# Reading an antibody interface on TsaE

A phenylalanine sits on a loop of TsaE, the tRNA threonylcarbamoyladenosine biosynthesis protein from Eubacteriales, and our starting antibody Fv gathers several side chains around it. Nothing here is measured: all structures and outcomes come from a structure prediction model.

Target sequence: MIGNNIGRNAKPDDVICLVGDLGVGKTIITKGIAEALRINENITSPTFTIVNEYEGVNLNLYHFDTYRIVDENEMWEIGFEEYLYKKGICVIEWADTIKNLIPKNSIWIYIEKDLSKGEEYRKITIEN

Starting Fv: VH: QVQLVQSGAEVKKPGASVKVSCKASGYTSDDYLMNWVRQAPGQGLEWMGLIEPASGNTNYAQKLQGRVTMTTDTSTSTAYMELRSLRSDDTAVYYCARLDLDTNFLYWGQGTLVTVSS VL: DIQMTQSPSSLSASVGDRVTITCKASQNIRNDLGWYQQKPGKAPKRLIYSAKYLESGVPSRFSGSGSGTEFTLTISNLQPEDFATYYCQQLDITQWTFGQGTKLEIK

Computed backbone of the complex, before any changes:
Amino acid sequence: MIGNNIGRNAKPDDVICLVGDLGVGKTIITKGIAEALRINENITSPTFTIVNEYEGVNLNLYHFDTYRIVDENEMWEIGFEEYLYKKGICVIEWADTIKNLIPKNSIWIYIEKDLSKGEEYRKITIEN
Amino acid sequence: QVQLVQSGAEVKKPGASVKVSCKASGYTSDDYLMNWVRQAPGQGLEWMGLIEPASGNTNYAQKLQGRVTMTTDTSTSTAYMELRSLRSDDTAVYYCARLDLDTNFLYWGQGTLVTVSS
Amino acid sequence: DIQMTQSPSSLSASVGDRVTITCKASQNIRNDLGWYQQKPGKAPKRLIYSAKYLESGVPSRFSGSGSGTEFTLTISNLQPEDFATYYCQQLDITQWTFGQGTKLEIK
């Protein structure tokens, strides 16, 4: 639901940062964004490839997983700065690992479980 | 519900290779990592490595570098672990363990005993 | 490389007892720790993930605590089925590291 809303309102060069532990639903949000962009490919987290590119009808999706990044220079080696200006939307899972590289006006989405409210419950906090 | 069924027990001579299979059945997500873990008789658990099926990327335990290869066949939902140049201290039960990245659910195969003896 | 050290390596206890198993990481792993139970001839079973969250179907007499470098599994009101070997595990999505195990035996 929230991912589809983000995708419908996406603008060129938007940066969406997803933060949360394994299994909280970061990739589920990315799948919602992809659905709104009419992307037909299967969306999986690029844990080892760091970035996957997807063609949408009007707007491309650049899906990052920065879990493995320990040195910010690794992001420069894959051309991260270029993706920021390619007129697509960047969705970055584990974005807090590269916080220094994230544009100031990016959208940050924090996803948390609270098992006292059930296994399916998620608390979502959005910061601009 | 996901089940992982591994291939049967094997007896090998030193210097040979073994290839263990791990077939998934039931509902499965597409976003997962397949880990391999072994346990020598009377010993603790030892992580061998993993494969990301979506990309084909692997990460192997350093002590096994050069001797292990992990692959998948997504059309049959089967993962494989091949260990080469077997030694007697490779005698162990070998487990596959599937970690679903969307849910953090973890599934284990039943284990495959590999015995290396001359 | 991260090293996981469990203590004790074995212990004996009676049904109804409360026992505590400790796991130490060689460096800060935040809350990325799991606890496993293994009975002879069986695959390990994860009991706790992210240091403190119980897997579905795990009795509430099991609890986990800790963060950073020191973690504890507590089993209250021990039952006959709880006598097994317990492992801690550092969960890095890209690699796993197990502790050496703690064997819990019936007294």

Numbering runs sequentially along each chain, not by an antibody scheme. Residues marked heavy or light belong to the binder, and all others to the target. Each step makes swaps in the reference, the best design so far.

## The CDR3 loops at Y67 and L22

Problem 1. Light D92, in CDR-L3, hydrogen-bonds to Y67. Is predicted binding preserved in light D92N?

Solution. Yes, essentially, and the reference stays. The asparagine rests against Y67 without the hydrogen bond, so neither that bond nor the charge seems essential.

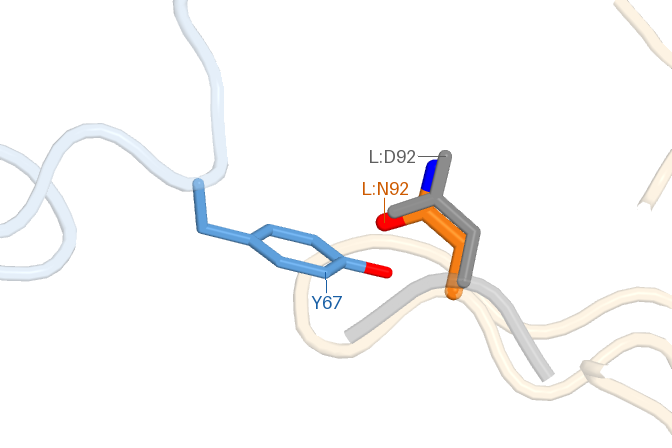
Light D92N beside Y67, with the old side chain gray, the new one orange and target residues blue. Each close-up shows one of several predicted models, with close polar atoms joined by dashes; only those that persist from model to model count as bonds in the text.

Problem 2. In CDR-H3, heavy T103 grazes G23 and K113, and heavy N104 lies against L22. Light I93 packs on L22, Y67 and W94, and its backbone hydrogen-bonds to Y67. Do heavy T103S, heavy N104L and light I93L together tighten predicted binding?

Solution. No, it is far weaker, and the model cannot place the binder reliably. Two swaps reshape the surface meeting L22, which may matter, but none can be blamed alone.

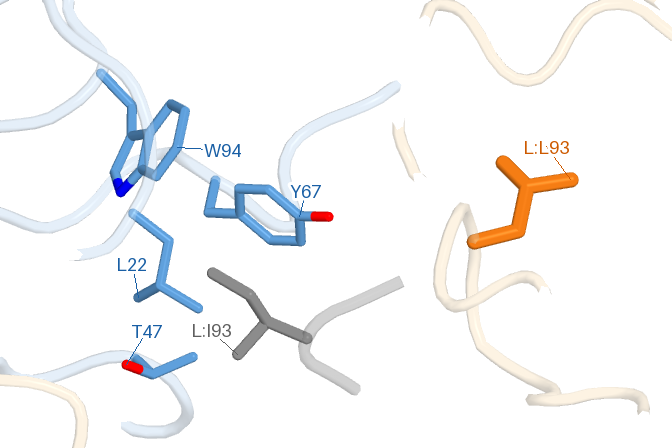
Light I93L near L22, Y67 and W94, with the variant overlaid on the earlier pose.

## The flanks of F48 and L22

Problem 3. Heavy E52, in CDR-H2, packs on F48 and hydrogen-bonds to the T47 backbone. Heavy L101 touches L22, and light N31 brushes D21. How does a variant with heavy E52D, heavy L101H and light N31R compare in predicted affinity?

Solution. It falls short. Light R31 gains a salt bridge to D21, light D32 bonds to Y67, and heavy H101 touches S45 as well as L22. But heavy D52, probably too short, loses the T47 bond, and packing on T44 and S45 slips elsewhere. A new salt bridge does not guarantee a net gain.

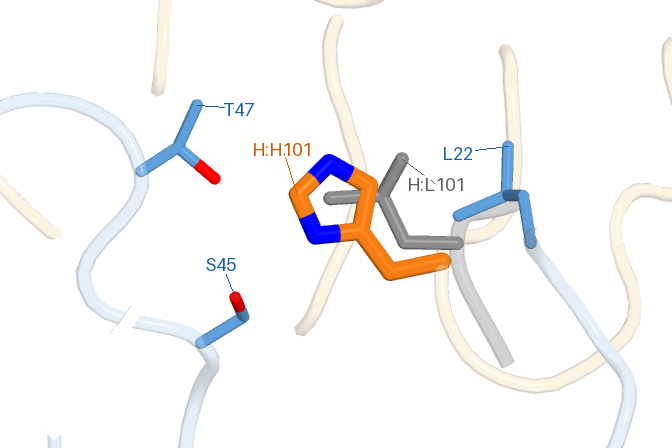
Heavy L101H with L22, S45 and T47.

Problem 4. Heavy A54 sits against T44, heavy S55 skims F48 and T49, and light D92 bonds to Y67. Is a variant with heavy A54L, heavy S55I and light D92L predicted to outperform the reference?

Solution. No, it underperforms. Both larger heavy residues make less contact than before. Light L92 packs on Y67 and makes a backbone bond to R68, and light D32 bonds to Y67, but light I93 loses its backbone bond and heavy L99 leaves L22. The added bulk seems to shift the binder.

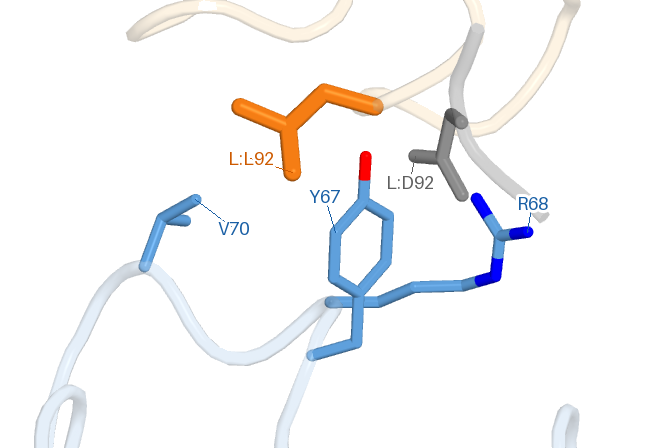
Light D92L near Y67 and R68, with the old binder overlaid on the new pose.

Problem 5. Heavy L33, in CDR-H1, only just reaches F48, heavy N104 touches L22, and light I93 nestles among L22, Y67 and W94. True or false: heavy L33Q, heavy N104Q and light I93K together improve predicted binding.

Solution. False. It is far worse, with no dependable binding pose. Burying a lysine among hydrophobic side chains is probably costly, though the other swaps may share the blame.

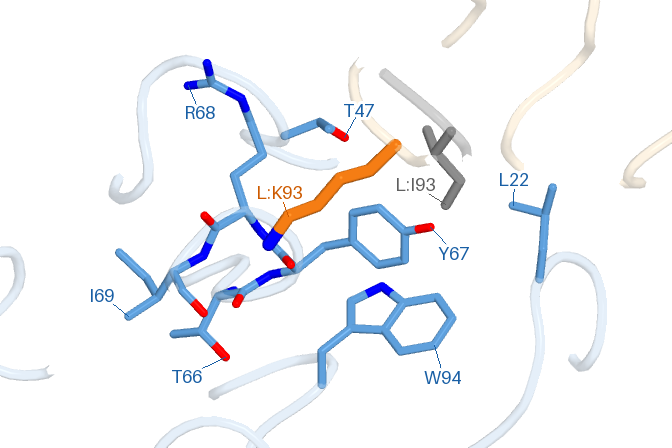
Light I93K near L22, Y67 and W94, with the variant overlaid on the earlier pose.

## The loop from T44 to F48

Problem 6. Heavy D31, in CDR-H1, packs on T44 and S45 and hydrogen-bonds to the S45 backbone. Is predicted binding preserved in heavy D31N?

Solution. Preserved and improved, so this becomes the reference. The asparagine keeps the T44 contact and the backbone bond but no longer packs on S45. The contacts do not explain the gain; perhaps a neutral amide is easier to bury against this uncharged loop.

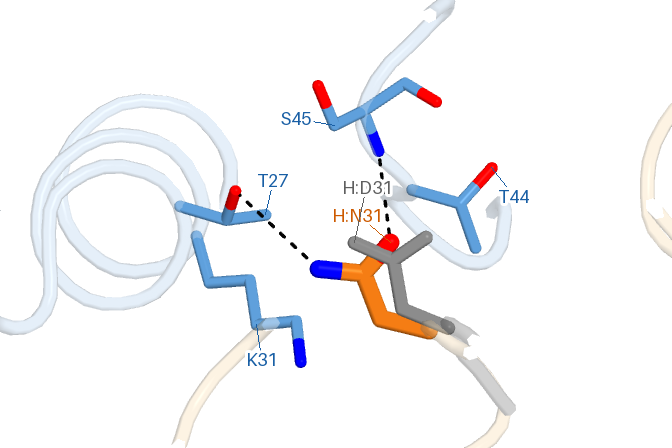
Heavy D31N with T27, K31, T44 and S45.

Problem 7. Heavy E52 now bonds to the backbone of both T47 and F48, and it joins heavy N57 in packing on F48. Do heavy E52V and heavy N57W tighten predicted binding?

Solution. No, it is weaker. Both new residues touch F48, but valine cannot make the side-chain hydrogen bonds, and heavy N59 loses its hold on the ring. Extra hydrophobic surface apparently fails to repay these losses.

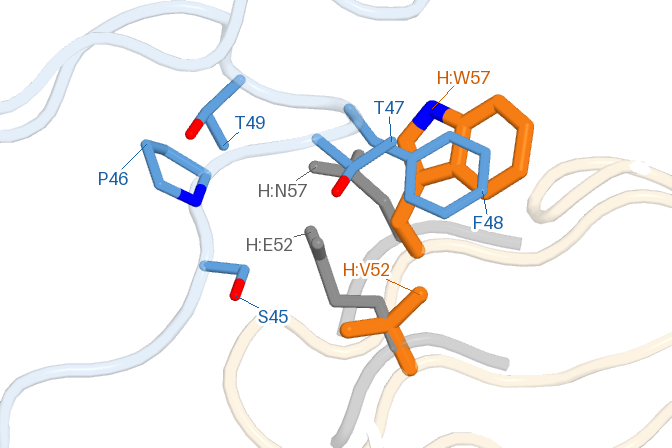
Heavy E52V and heavy N57W along the S45 to T49 stretch.

Problem 8. Light T94, in CDR-L3, touches F48, Y67 and R68. How does light T94L compare in predicted affinity?

Solution. It falls short of the reference. Leucine keeps F48 and R68 but trades Y67 for T47. The larger side chain may fit less comfortably in these surroundings.

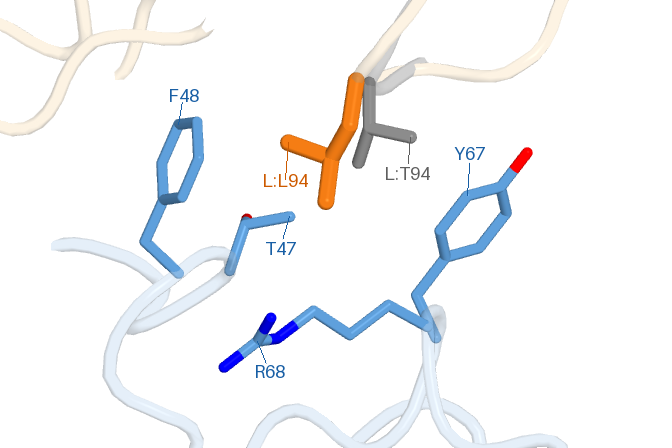
Light T94L among T47, F48, Y67 and R68.

Problem 9. Heavy L50 packs on F48, while light D92 only grazes Y67 in this reference. Is heavy L50Y with light D92I predicted to outperform it?

Solution. No, it does far worse, and the model finds no convincing complex. Tyrosine may crowd F48, but the isoleucine's effect cannot be separated out.

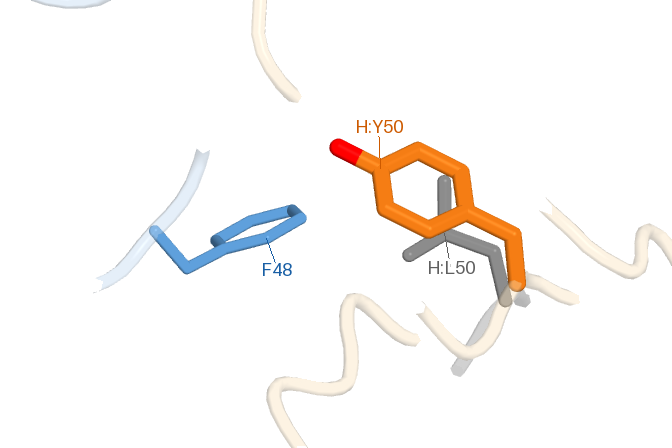
Heavy L50Y beside F48, with the variant overlaid on the earlier pose.

## CDR-H3 and the light chain

Problem 10. Heavy N104 lies against L22. True or false: heavy N104H would beat the reference in predicted binding.

Solution. False. This swap alone makes it far worse and leaves the pose uncertain. Leucine and glutamine here also appeared in much poorer variants, suggesting a tight space suited to asparagine's size and polarity.

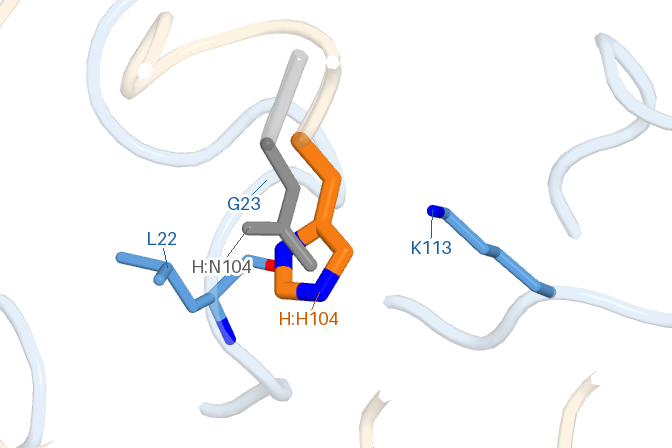
Heavy N104H with L22, G23 and K113.

Problem 11. Light A51, in CDR-L2, has no lasting target contact, and light T94 touches F48, Y67 and R68. Is predicted binding preserved with light A51G and light T94F?

Solution. No, it is reduced. Phenylalanine keeps those neighbors and adds T47, yet light Y53 loses L115. The glycine, also out of contact, might loosen CDR-L2, or the ring might be too bulky.

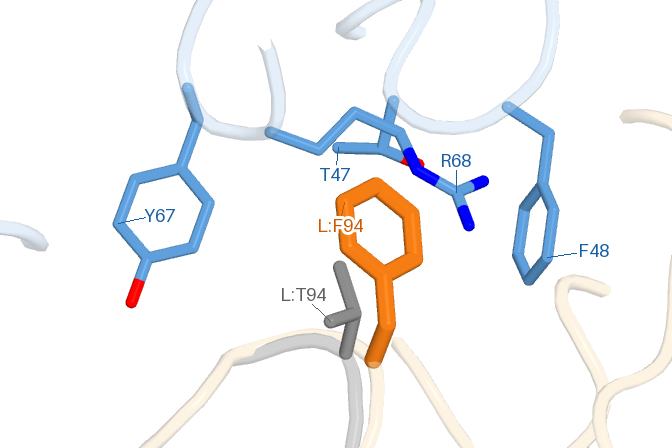
Light T94F among T47, F48, Y67 and R68.

Problem 12. Heavy F105, in CDR-H3, makes no consistent target contact, light L91 brushes Y67, and light T94 touches F48, Y67 and R68. Do heavy F105R, light L91A and light T94L tighten predicted binding?

Solution. Yes, and all three carry forward. Heavy R105 forms a salt bridge with E120. Light A91 is clear of the target, light D92 settles against Y67, and light L94 touches T47, F48 and R68. Since light T94L alone was worse in step 8, the gain probably depends on the salt bridge, the room freed by alanine, or both.

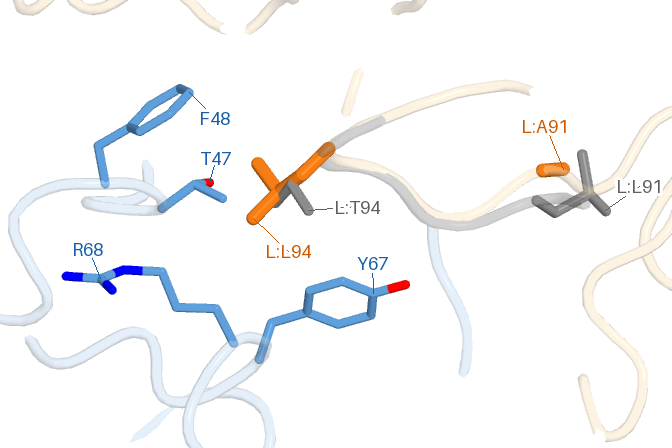
Light T94L and light L91A with T47, F48, Y67 and R68.

Problem 13. Heavy N104 touches L22, light Y53 packs on L115, and light L94 meets T47, F48 and R68. How does a variant with heavy N104H, light Y53V and light L94E compare in predicted affinity?

Solution. It falls far short. The histidine still touches L22, but valine loses L115 and glutamate keeps only F48. The salt bridge to R68 comes instead from light D92, while heavy E52, N59 and L99 lose contacts. Step 10 makes the histidine a likely contributor.

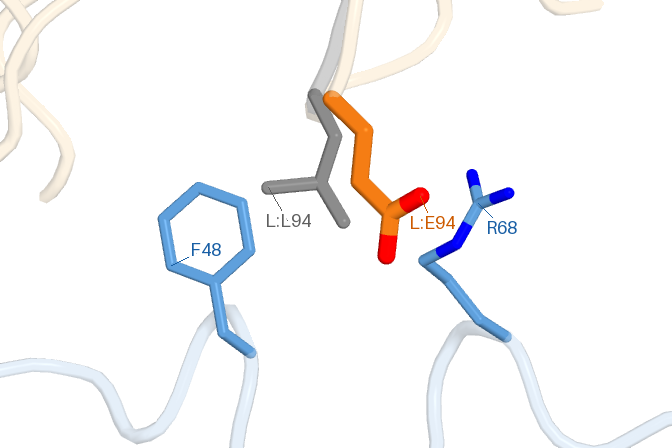
Light L94E near F48 and R68, with the old binder overlaid on the new pose.

## CDR-H1 and CDR-H2 beside T47

Problem 14. Heavy S29 has no regular target contact. Heavy E52 packs on F48 and bonds to the T47 backbone. Is heavy S29N with heavy E52K predicted to outperform the reference?

Solution. Yes, and the pair becomes the new reference. Heavy K52 hydrogen-bonds to T44, S45 and T47, including the S45 backbone, and packs on T44 and F48. Heavy N31 gains a bond to T44, while heavy N29 stays out of contact. Lysine's long reach and donor group plausibly suit this oxygen-rich loop, though it is not tested alone.

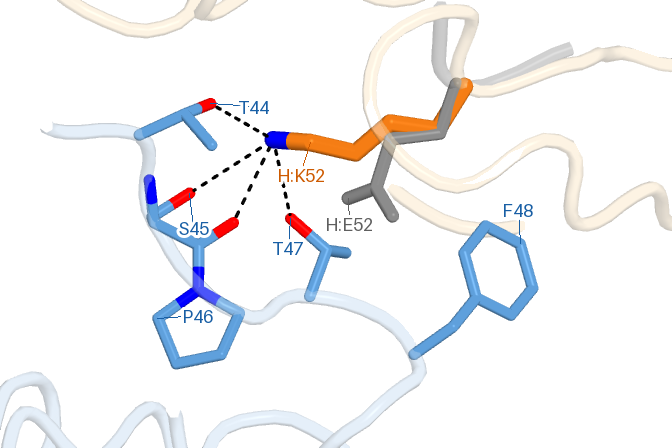
Heavy E52K along the T44 to F48 loop.

Problem 15. Heavy L33 makes only glancing contact with F48. True or false: heavy L33R would improve predicted binding.

Solution. False. It is far worse, with no trustworthy pose. Glutamine here also belonged to a much poorer variant, so leucine may provide nonpolar support for the surrounding loops.

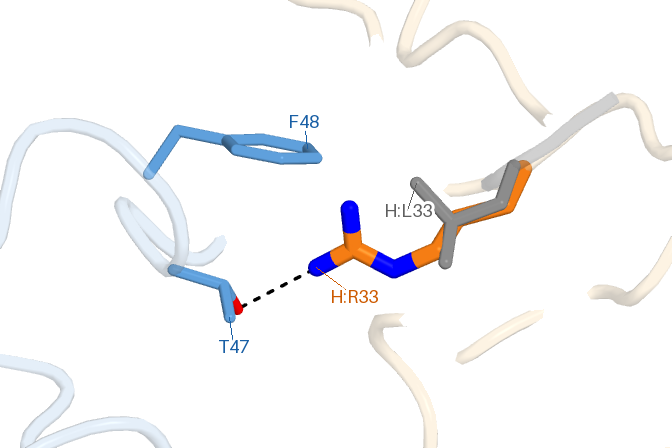
Heavy L33R near T47 and F48.

Problem 16. Heavy K52 bonds to T44, S45 and T47, and light I93 packs on L22, Y67 and W94. Is predicted binding preserved with heavy K52E and light I93L?

Solution. No, it is reduced. Glutamate manages only the T47 backbone bond and F48 packing, and leucine loses W94. Heavy N31 loses bonds to T27 and T44, and heavy R105 its salt bridge. This fits a preference for lysine, but either swap could contribute.

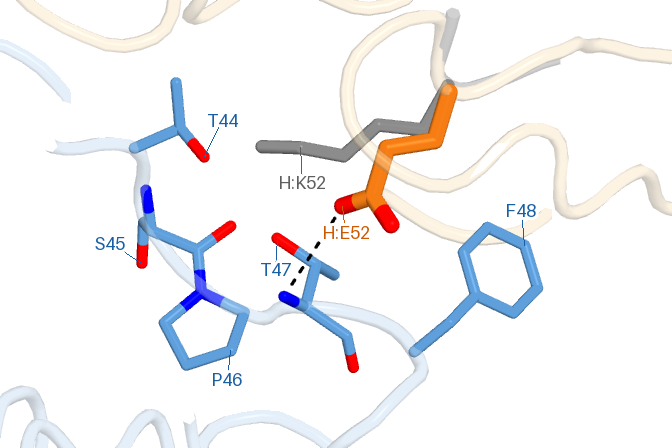
Heavy K52E along the T44 to F48 loop.

## The whole interface

The best design is that of step 14, carrying heavy S29N, D31N, E52K and F105R with light L91A and T94L. It is confidently modelled and predicted to bind far better than the start.

Final Fv: VH: QVQLVQSGAEVKKPGASVKVSCKASGYTNDNYLMNWVRQAPGQGLEWMGLIKPASGNTNYAQKLQGRVTMTTDTSTSTAYMELRSLRSDDTAVYYCARLDLDTNRLYWGQGTLVTVSS VL: DIQMTQSPSSLSASVGDRVTITCKASQNIRNDLGWYQQKPGKAPKRLIYSAKYLESGVPSRFSGSGSGTEFTLTISNLQPEDFATYYCQQADILQWTFGQGTKLEIK

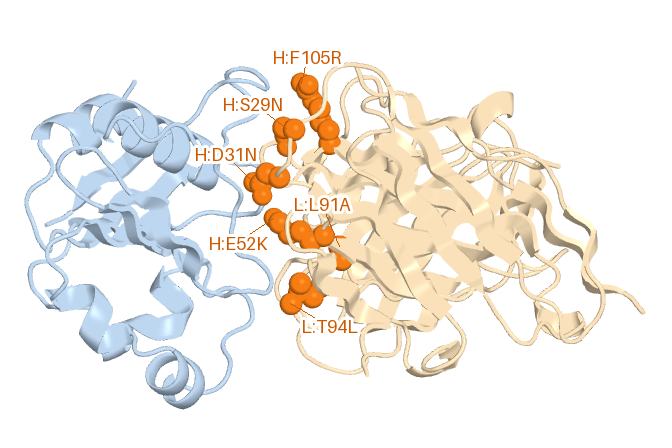
The final complex, with the target pale blue, the binder pale orange and side chains changed from the start as orange spheres.

The predictions favor hydrogen-bond donors facing T44, S45 and T47: asparagine at heavy 31 and probably lysine at heavy 52. F48 is held by heavy L50, N57 and N59, and L22 by heavy L99, L101 and N104. Light I93 bridges L22, Y67 and W94, and light Y53 covers L115. The favored design also pairs heavy D102 with K31 and heavy R105 with E120.

The predictions argue most clearly against histidine at heavy 104 and arginine at heavy 33. Added bulk around F48 usually accompanies weaker predicted binding, and leucine at light 94 is favored only alongside light A91 and heavy R105. Light 92 accepts aspartate or asparagine, while hydrophobic residues there appear only in poorer variants.